User: The target is an HPt domain-containing protein from unclassified Bacteroidota.

Target sequence: MPNQASNQYHLTKLYSFIGEEPGPVKEMVVIFLQSSTELLQDISTGITLQDFEKISKAAHKLKPSLDIFGIDDMYDTIREIELNARNKTNPDLIKQRIDQLENRLKPAILQMREDYSL

Starting nanobody: QVQLVESGGGLVQAGGSLRLSCAASESTFSDLVLGWFRQAPGPEREFVATISAGDSITYYRNSVKGRFTISRDNAKNTVYLQMNNMKPEDTAVYYCAALYGYPGLTEEDYDYWGQGTQVTVSS

Folding the sequences together gives this model.
Amino acid sequence: MPNQASNQYHLTKLYSFIGEEPGPVKEMVVIFLQSSTELLQDISTGITLQDFEKISKAAHKLKPSLDIFGIDDMYDTIREIELNARNKTNPDLIKQRIDQLENRLKPAILQMREDYSL
Amino acid sequence: QVQLVESGGGLVQAGGSLRLSCAASESTFSDLVLGWFRQAPGPEREFVATISAGDSITYYRNSVKGRFTISRDNAKNTVYLQMNNMKPEDTAVYYCAALYGYPGLTEEDYDYWGQGTQVTVSS
């Protein structure tokens, strides 16, 4: 059922770390879906509360998750969120980049849920 | 802050076994995700194993599955790596790492690091 690759995400790097056995791979997909949802919520809450440390820490942790699951085209966007949050600058830009990130991740998350019957 | 100190490294013959320990200075140790990474000559520390907080679910680098076992003793604030059937390619500096959250597979996922312990496997 799970596909080897799609244009929304790919598992090449995950496979190199933990192998291709469906059980462990599905467990890591579940973890990614949970953690990315929580980290995106932390970023959104941080904007609302002007809590730049929360934004910076969440963005920092999200970066390797995007790499592991082959979502490389958002790597600069998430870095820009992290940098501006660390410097406490450009909250409107941060919000704009969060919207870009969410719009990119939504179809990847949906495809992962379909691919793994989640 | 979490301080981590590895011990148990050394020289071992191929096919032999070695057990690494990592003591943590943190009273919230049971809430930590713990991991082992290793660095051979090269730019990156590579994932070896990780163990979740709470339910102690384990994940392993594919090349060490069946040979290495990560475990934790929350009463002693210690995480272990039992390394069996060791091979020359296991030679590296081994690092203990920790984070609060979900298990991670890359060094960027981990917030706290030990100083490392050398493991050398002779052929």

All structures and binding effects here come from computation, not measurement.

The first variant is Tyr100Leu + Asp111Tyr in CDR3, numbering sequentially along each chain. Tyr100 grazes the target's Lys61, and Asp111 forms a salt bridge with it. How well does this variant bind?

Expert: Far less well than before, by prediction. No reliable pose emerges. Losing the charge pair is a plausible cause, though either mutation could contribute.

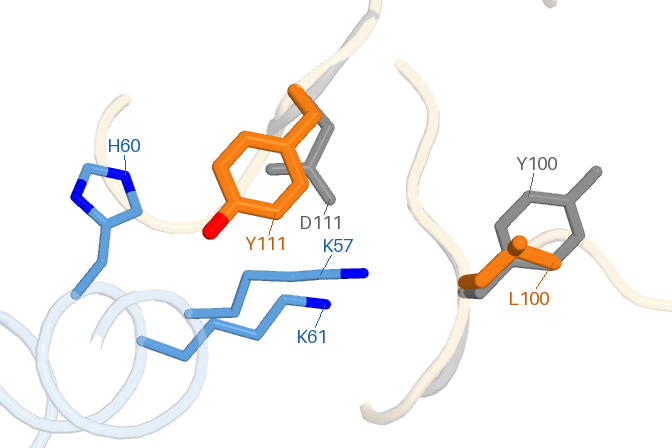
Tyr100Leu + Asp111Tyr overlaid on the parent's pose near target His60 and Lys61, with old side chains gray, new ones orange and target residues blue. Dashes in these pictures mark polar contacts in a single prediction; the discussion ignores those that don't recur across predictions.

User: Tyr102 in CDR3 lies against the target's Ile31, Gln34, Ser35 and Glu38, hydrogen bonding to the last. Is Tyr102Thr stronger, weaker or unchanged?

Expert: Weaker, as computed, with no dependable pose. Short, branched threonine may fit this helix face poorly.

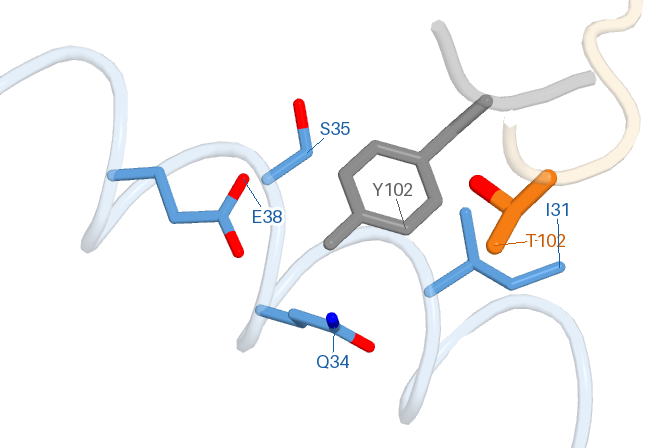
Tyr102Thr beside target Ile31, Gln34, Ser35 and Glu38.

User: Tyr102His + Pro103Trp changes the same tyrosine and the proline resting on target Ile31. Good or bad for binding?

Expert: Very bad, the prediction says, and the pose is uncertain. Tryptophan may crowd the helix or reshape a loop that proline stiffens, but histidine could share the blame.

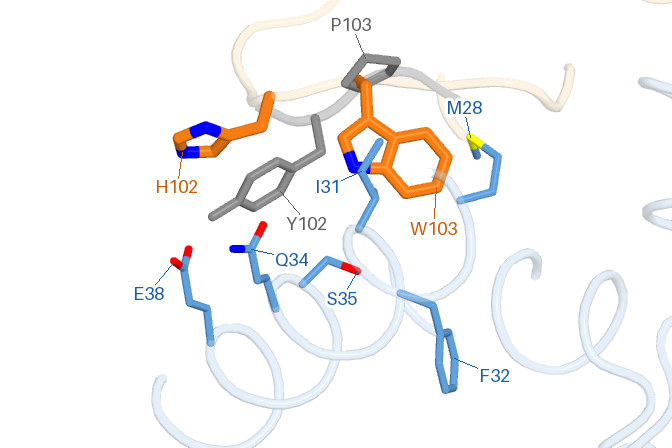
Tyr102His + Pro103Trp overlaid on the parent's pose near target Ile31, Ser35 and Glu38.

User: Tyr102Phe + Asp109Gln removes that tyrosine's hydroxyl and replaces a CDR3 aspartate that only brushes target Lys61 and Pro64. How does it fare?

Expert: It is predicted to bind better, and becomes the parent sequence. Phe102 keeps target Ile31, Gln34 and Ser35 but loses Glu38. Gln109 rests on Pro64 and hydrogen bonds to Ser65, while the binder's framework Phe47 gains contact with target Phe17. Glutamine's longer reach may help, though neither mutation can be credited alone.

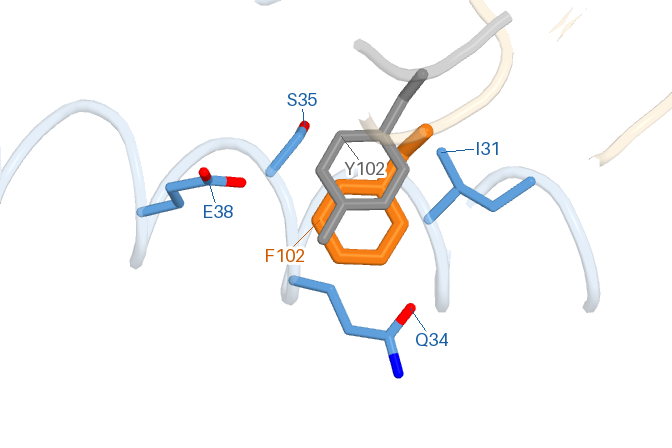
Tyr102Phe beside target Ile31, Gln34, Ser35 and Glu38.

User: In CDR3, Gly101 has no steady contact, and Thr106 touches target Pro64 and Ile68. Where does Gly101Arg + Thr106Ser belong: stronger, weaker or no change?

Expert: Stronger, as modelled, so both carry forward. Arg101 forms salt bridges with target Glu38 and Asp42, while Ser106 keeps only Pro64. The binder's Glu108 gains a backbone hydrogen bond with target His60, and Gln109 bonds to the backbone of Lys61. A positive charge meeting two acids is an appealing explanation, but serine may also let the loop settle.

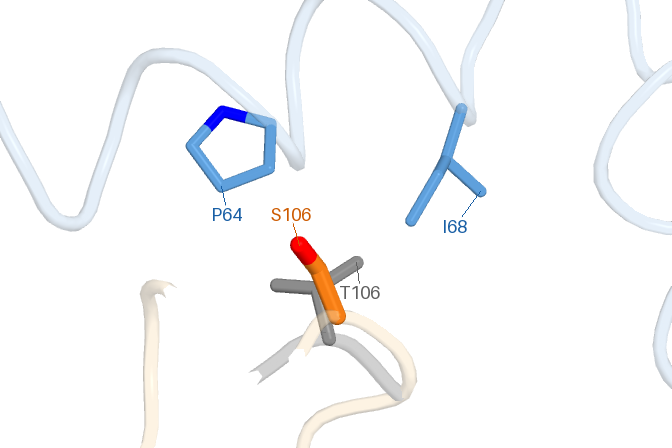
Thr106Ser beside target Pro64 and Ile68.

User: Pro103 sits on target Ile31, and Gln109 touches Pro64 and hydrogen bonds to Ser65 and the Lys61 backbone. Is Pro103Asp + Gln109Phe good or bad?

Expert: Predicted to be very bad, without a trustworthy pose. Aspartate would put a charge against a hydrophobic residue, and phenylalanine cannot make glutamine's side-chain hydrogen bonds. Either could be responsible.

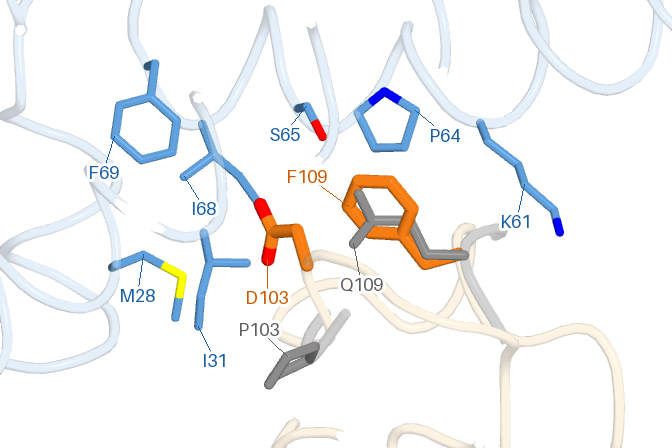
Pro103Asp + Gln109Phe near target Ile31, Lys61, Pro64 and Ser65.

User: Arg101 pairs with target Glu38 and Asp42, and Asp111 with Lys61. After Arg101Ala + Asp111Phe, how well does the nanobody bind?

Expert: It is expected to bind much less well, and it cannot be placed with confidence. Both charged anchors disappear together, which likely explains the drop without showing which matters more.

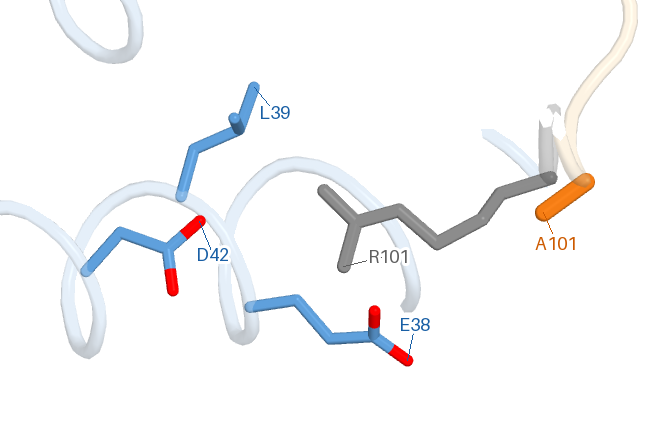
Arg101Ala overlaid on the parent's pose near target Glu38, Leu39 and Asp42.

User: Val33Ala + Gln109Glu trims a CDR1 residue with no steady contact and charges the glutamine that bonds to target Lys61 and Ser65. Stronger, weaker or the same?

Expert: Much weaker, by prediction. Glu109 keeps Pro64 but loses both hydrogen bonds, and Arg101 loses target Asp42. The binder's Tyr59 and Leu105 gain contacts with Ile18 and Ile68 respectively, without compensating. Glutamate lacks the amide donor that a backbone carbonyl needs, which may matter, although Ala33, still out of contact, could affect loop support.

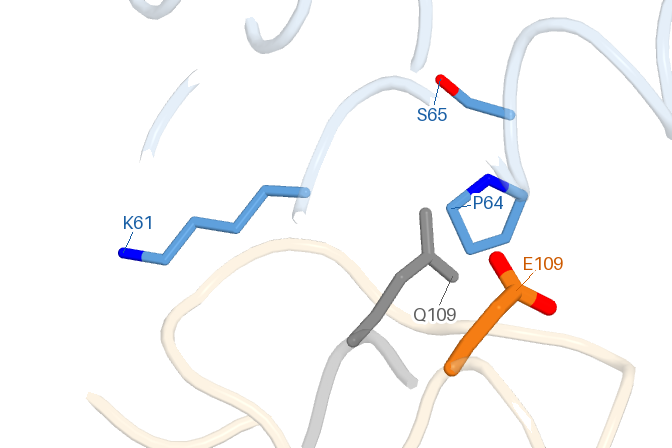
Gln109Glu beside target Lys61, Pro64 and Ser65.

User: Asp31 in CDR1 has no steady contact, and Ile57 in CDR2 scarcely reaches target Glu27. Good or bad: Asp31Lys + Ile57Gly?

Expert: Good, according to the prediction, and this becomes the parent sequence. Neither new residue touches the target steadily, so contacts do not explain the gain.

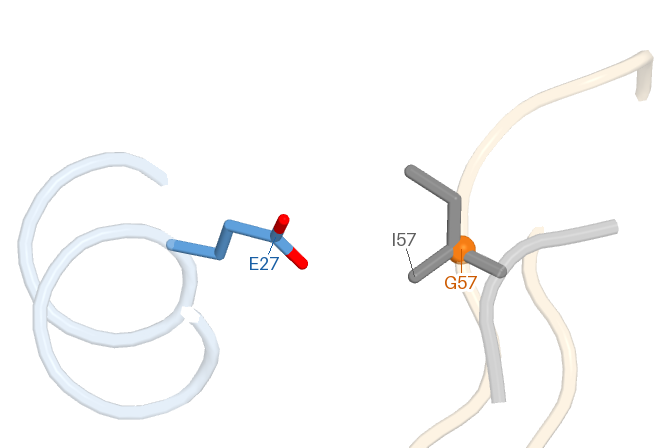
Ile57Gly near target Glu27.

User: Tyr59 in CDR2 now lies against target Glu27, Met28 and Ile31 and hydrogen bonds to Glu27. Asp111 still pairs with Lys61. What is binding like after Tyr59Phe + Asp111Leu?

Expert: Predicted to be weaker than before. Phe59 keeps the packing and adds target Pro24, but loses the hydrogen bond. Leu111 makes no steady contact. The binder also loses Ser106's contact with Pro64, Glu108's with His60, and Gln109's bond to the Lys61 backbone. This suggests that the salt bridge steadies that stretch of CDR3, though the missing hydroxyl may count too.

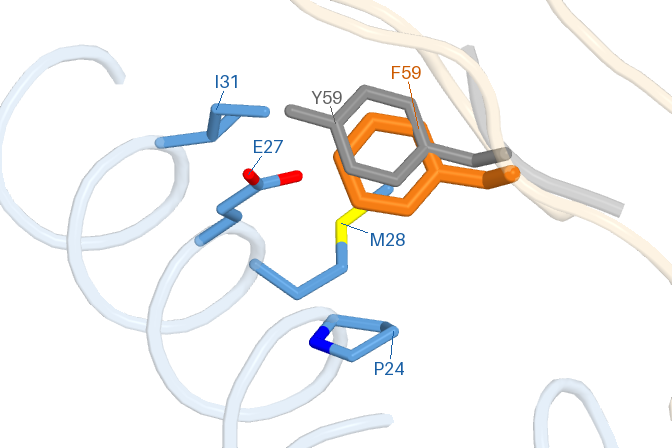
Tyr59Phe beside target Pro24, Glu27, Met28 and Ile31.

User: Tyr59Asp + Ser106Leu replaces the same tyrosine and the serine touching target Pro64. Which bin: stronger, weaker or no change?

Expert: Far weaker, as computed, with no convincing pose. Aspartate gives up the ring's packing and brings a negative charge near target Glu27, while leucine may be too bulky beside Pro64. Their effects cannot be separated.

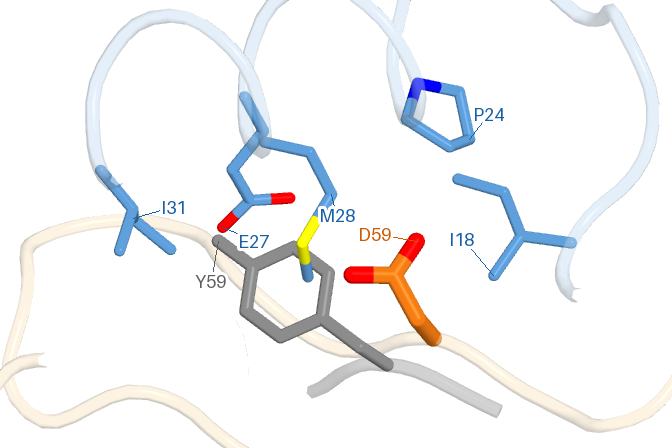
Tyr59Asp near target Glu27, Met28 and Ile31.

User: Gln109 packs against target Lys61 and Pro64 and hydrogen bonds to the Lys61 backbone and Ser65. Is Gln109Ala alone good or bad?

Expert: Very bad, by prediction, and no clear pose remains. This isolates the glutamine's importance: alanine presumably lacks both the reach and the polar groups to hold this part of the target.

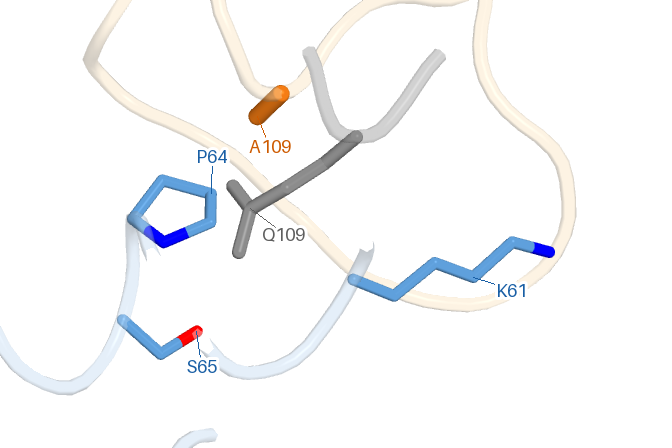
Gln109Ala beside target Lys61, Pro64 and Ser65.

User: Leu105 in CDR3 nestles against target Phe17, Ile18 and Met28. How well does Leu105Gln bind?

Expert: Far less well, as modelled, and its placement is unreliable. Glutamine is similar in size, so the likely problem is burying a polar amide in a hydrophobic patch.

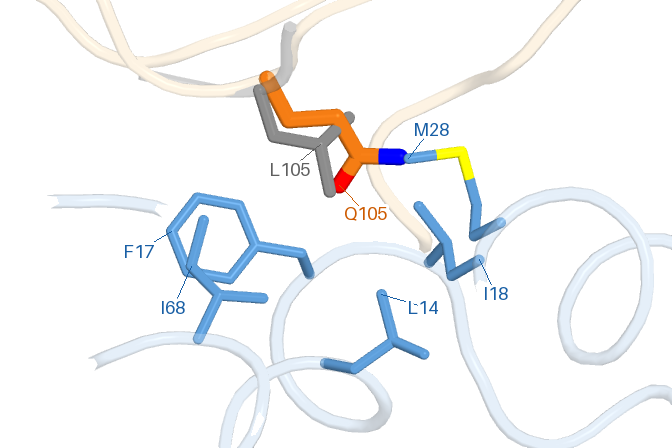
Leu105Gln overlaid on the parent's pose near target Phe17, Ile18 and Met28.

User: Leu99 in CDR3 has no steady target contact. Does Leu99Gly come out stronger, weaker or unchanged?

Expert: Stronger in the prediction, making it the parent sequence. Gly99 has no steady contact either, and the binder's Phe102 loses target Ile31. Contacts do not account for the gain; glycine may let the loop adopt a more favorable shape.

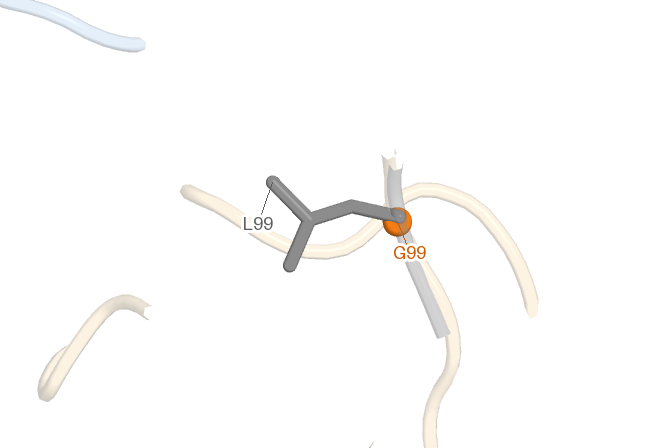
Leu99Gly, with no target residue close enough to be drawn.

User: Phe102 now rests on target Gln34, Ser35 and Glu38. Good or bad for binding: Phe102Asn?

Expert: Neither, as modelled, so the parent sequence stays. Asn102 touches Ser35 and hydrogen bonds to Glu38, and the binder's Arg101 adds packing against Glu38. Polar contacts apparently can substitute for a ring here.

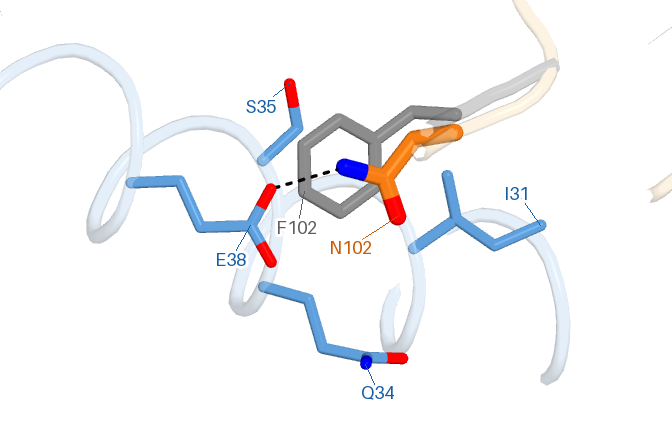
Phe102Asn beside target Gln34, Ser35 and Glu38.

User: Phe102Tyr + Pro103Val changes that phenylalanine and the proline on target Ile31. How well does it bind?

Expert: It is predicted to bind much less well. Tyr102 shifts to target Leu39 and Lys61, and Val103 touches Met28, Ile31 and Phe32. The binder's Tyr59 gains Pro24, but in its framework Asn62 loses Ile18 and Gly19, and Lys65 loses a salt bridge with Glu21. Since tyrosine was tolerated at the start, losing proline's rigidity may be what disturbs the fit, though this is not isolated.

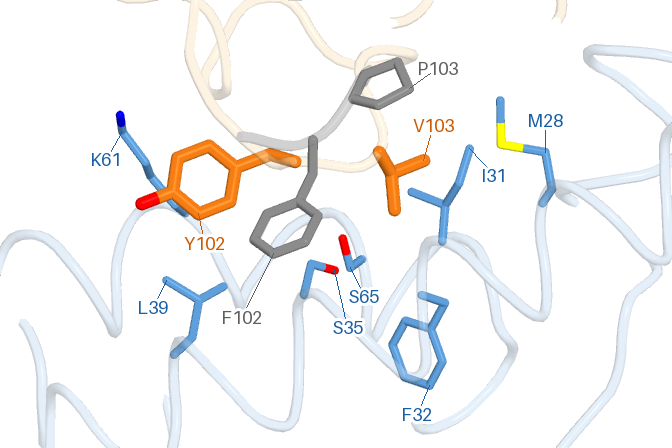
Phe102Tyr + Pro103Val near target Met28, Ile31, Phe32, Leu39 and Lys61.

User: Which design is best overall, and what does this target want?

Expert: The best carries Asp31Lys + Ile57Gly + Leu99Gly + Gly101Arg + Tyr102Phe + Thr106Ser + Asp109Gln. It is predicted to bind far better than the start, with a confidently modelled interface.

Final sequence: QVQLVESGGGLVQAGGSLRLSCAASESTFSKLVLGWFRQAPGPEREFVATISAGDSGTYYRNSVKGRFTISRDNAKNTVYLQMNNMKPEDTAVYYCAAGYRFPGLSEEQYDYWGQGTQVTVSS

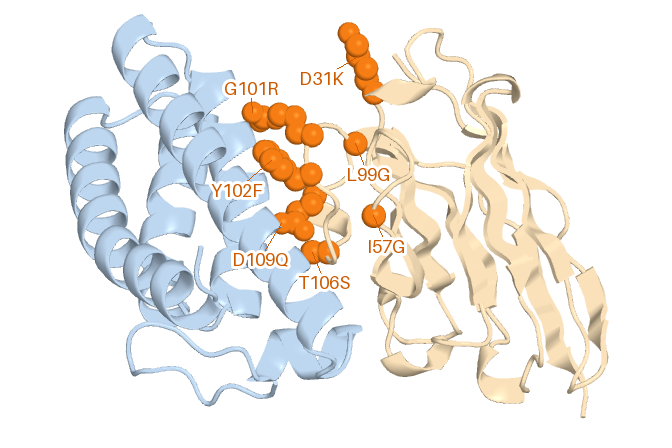
The final complex, with the target pale blue, the binder pale orange and side chains that differ from the start as orange spheres.

The predictions favor a hydrophobic center: binder Leu105 against target Phe17, Ile18 and Met28, Pro103 on Ile31, and Tyr59 across Met28 and Ile31 with a hydrogen bond to Glu27. The framework's Phe47, Asn62 and Lys65 hold the target's stretch from Phe17 to Glu21.

Around that center they favor matched polar groups: positive Arg101 for target Glu38 and Asp42, negative Asp111 for Lys61, and Gln109's neutral amide for Ser65 and the Lys61 backbone. Binder position 102 accepts phenylalanine or asparagine, and the best design has a small serine at 106 and glycines at 57 and 99.

They argue against a polar residue at binder position 105, shortening Gln109, and threonine at 102. On the less direct evidence of paired mutations, they also disfavor replacing Pro103, removing the salt bridges, adding bulk at 106, and placing an acid at 59 or 109.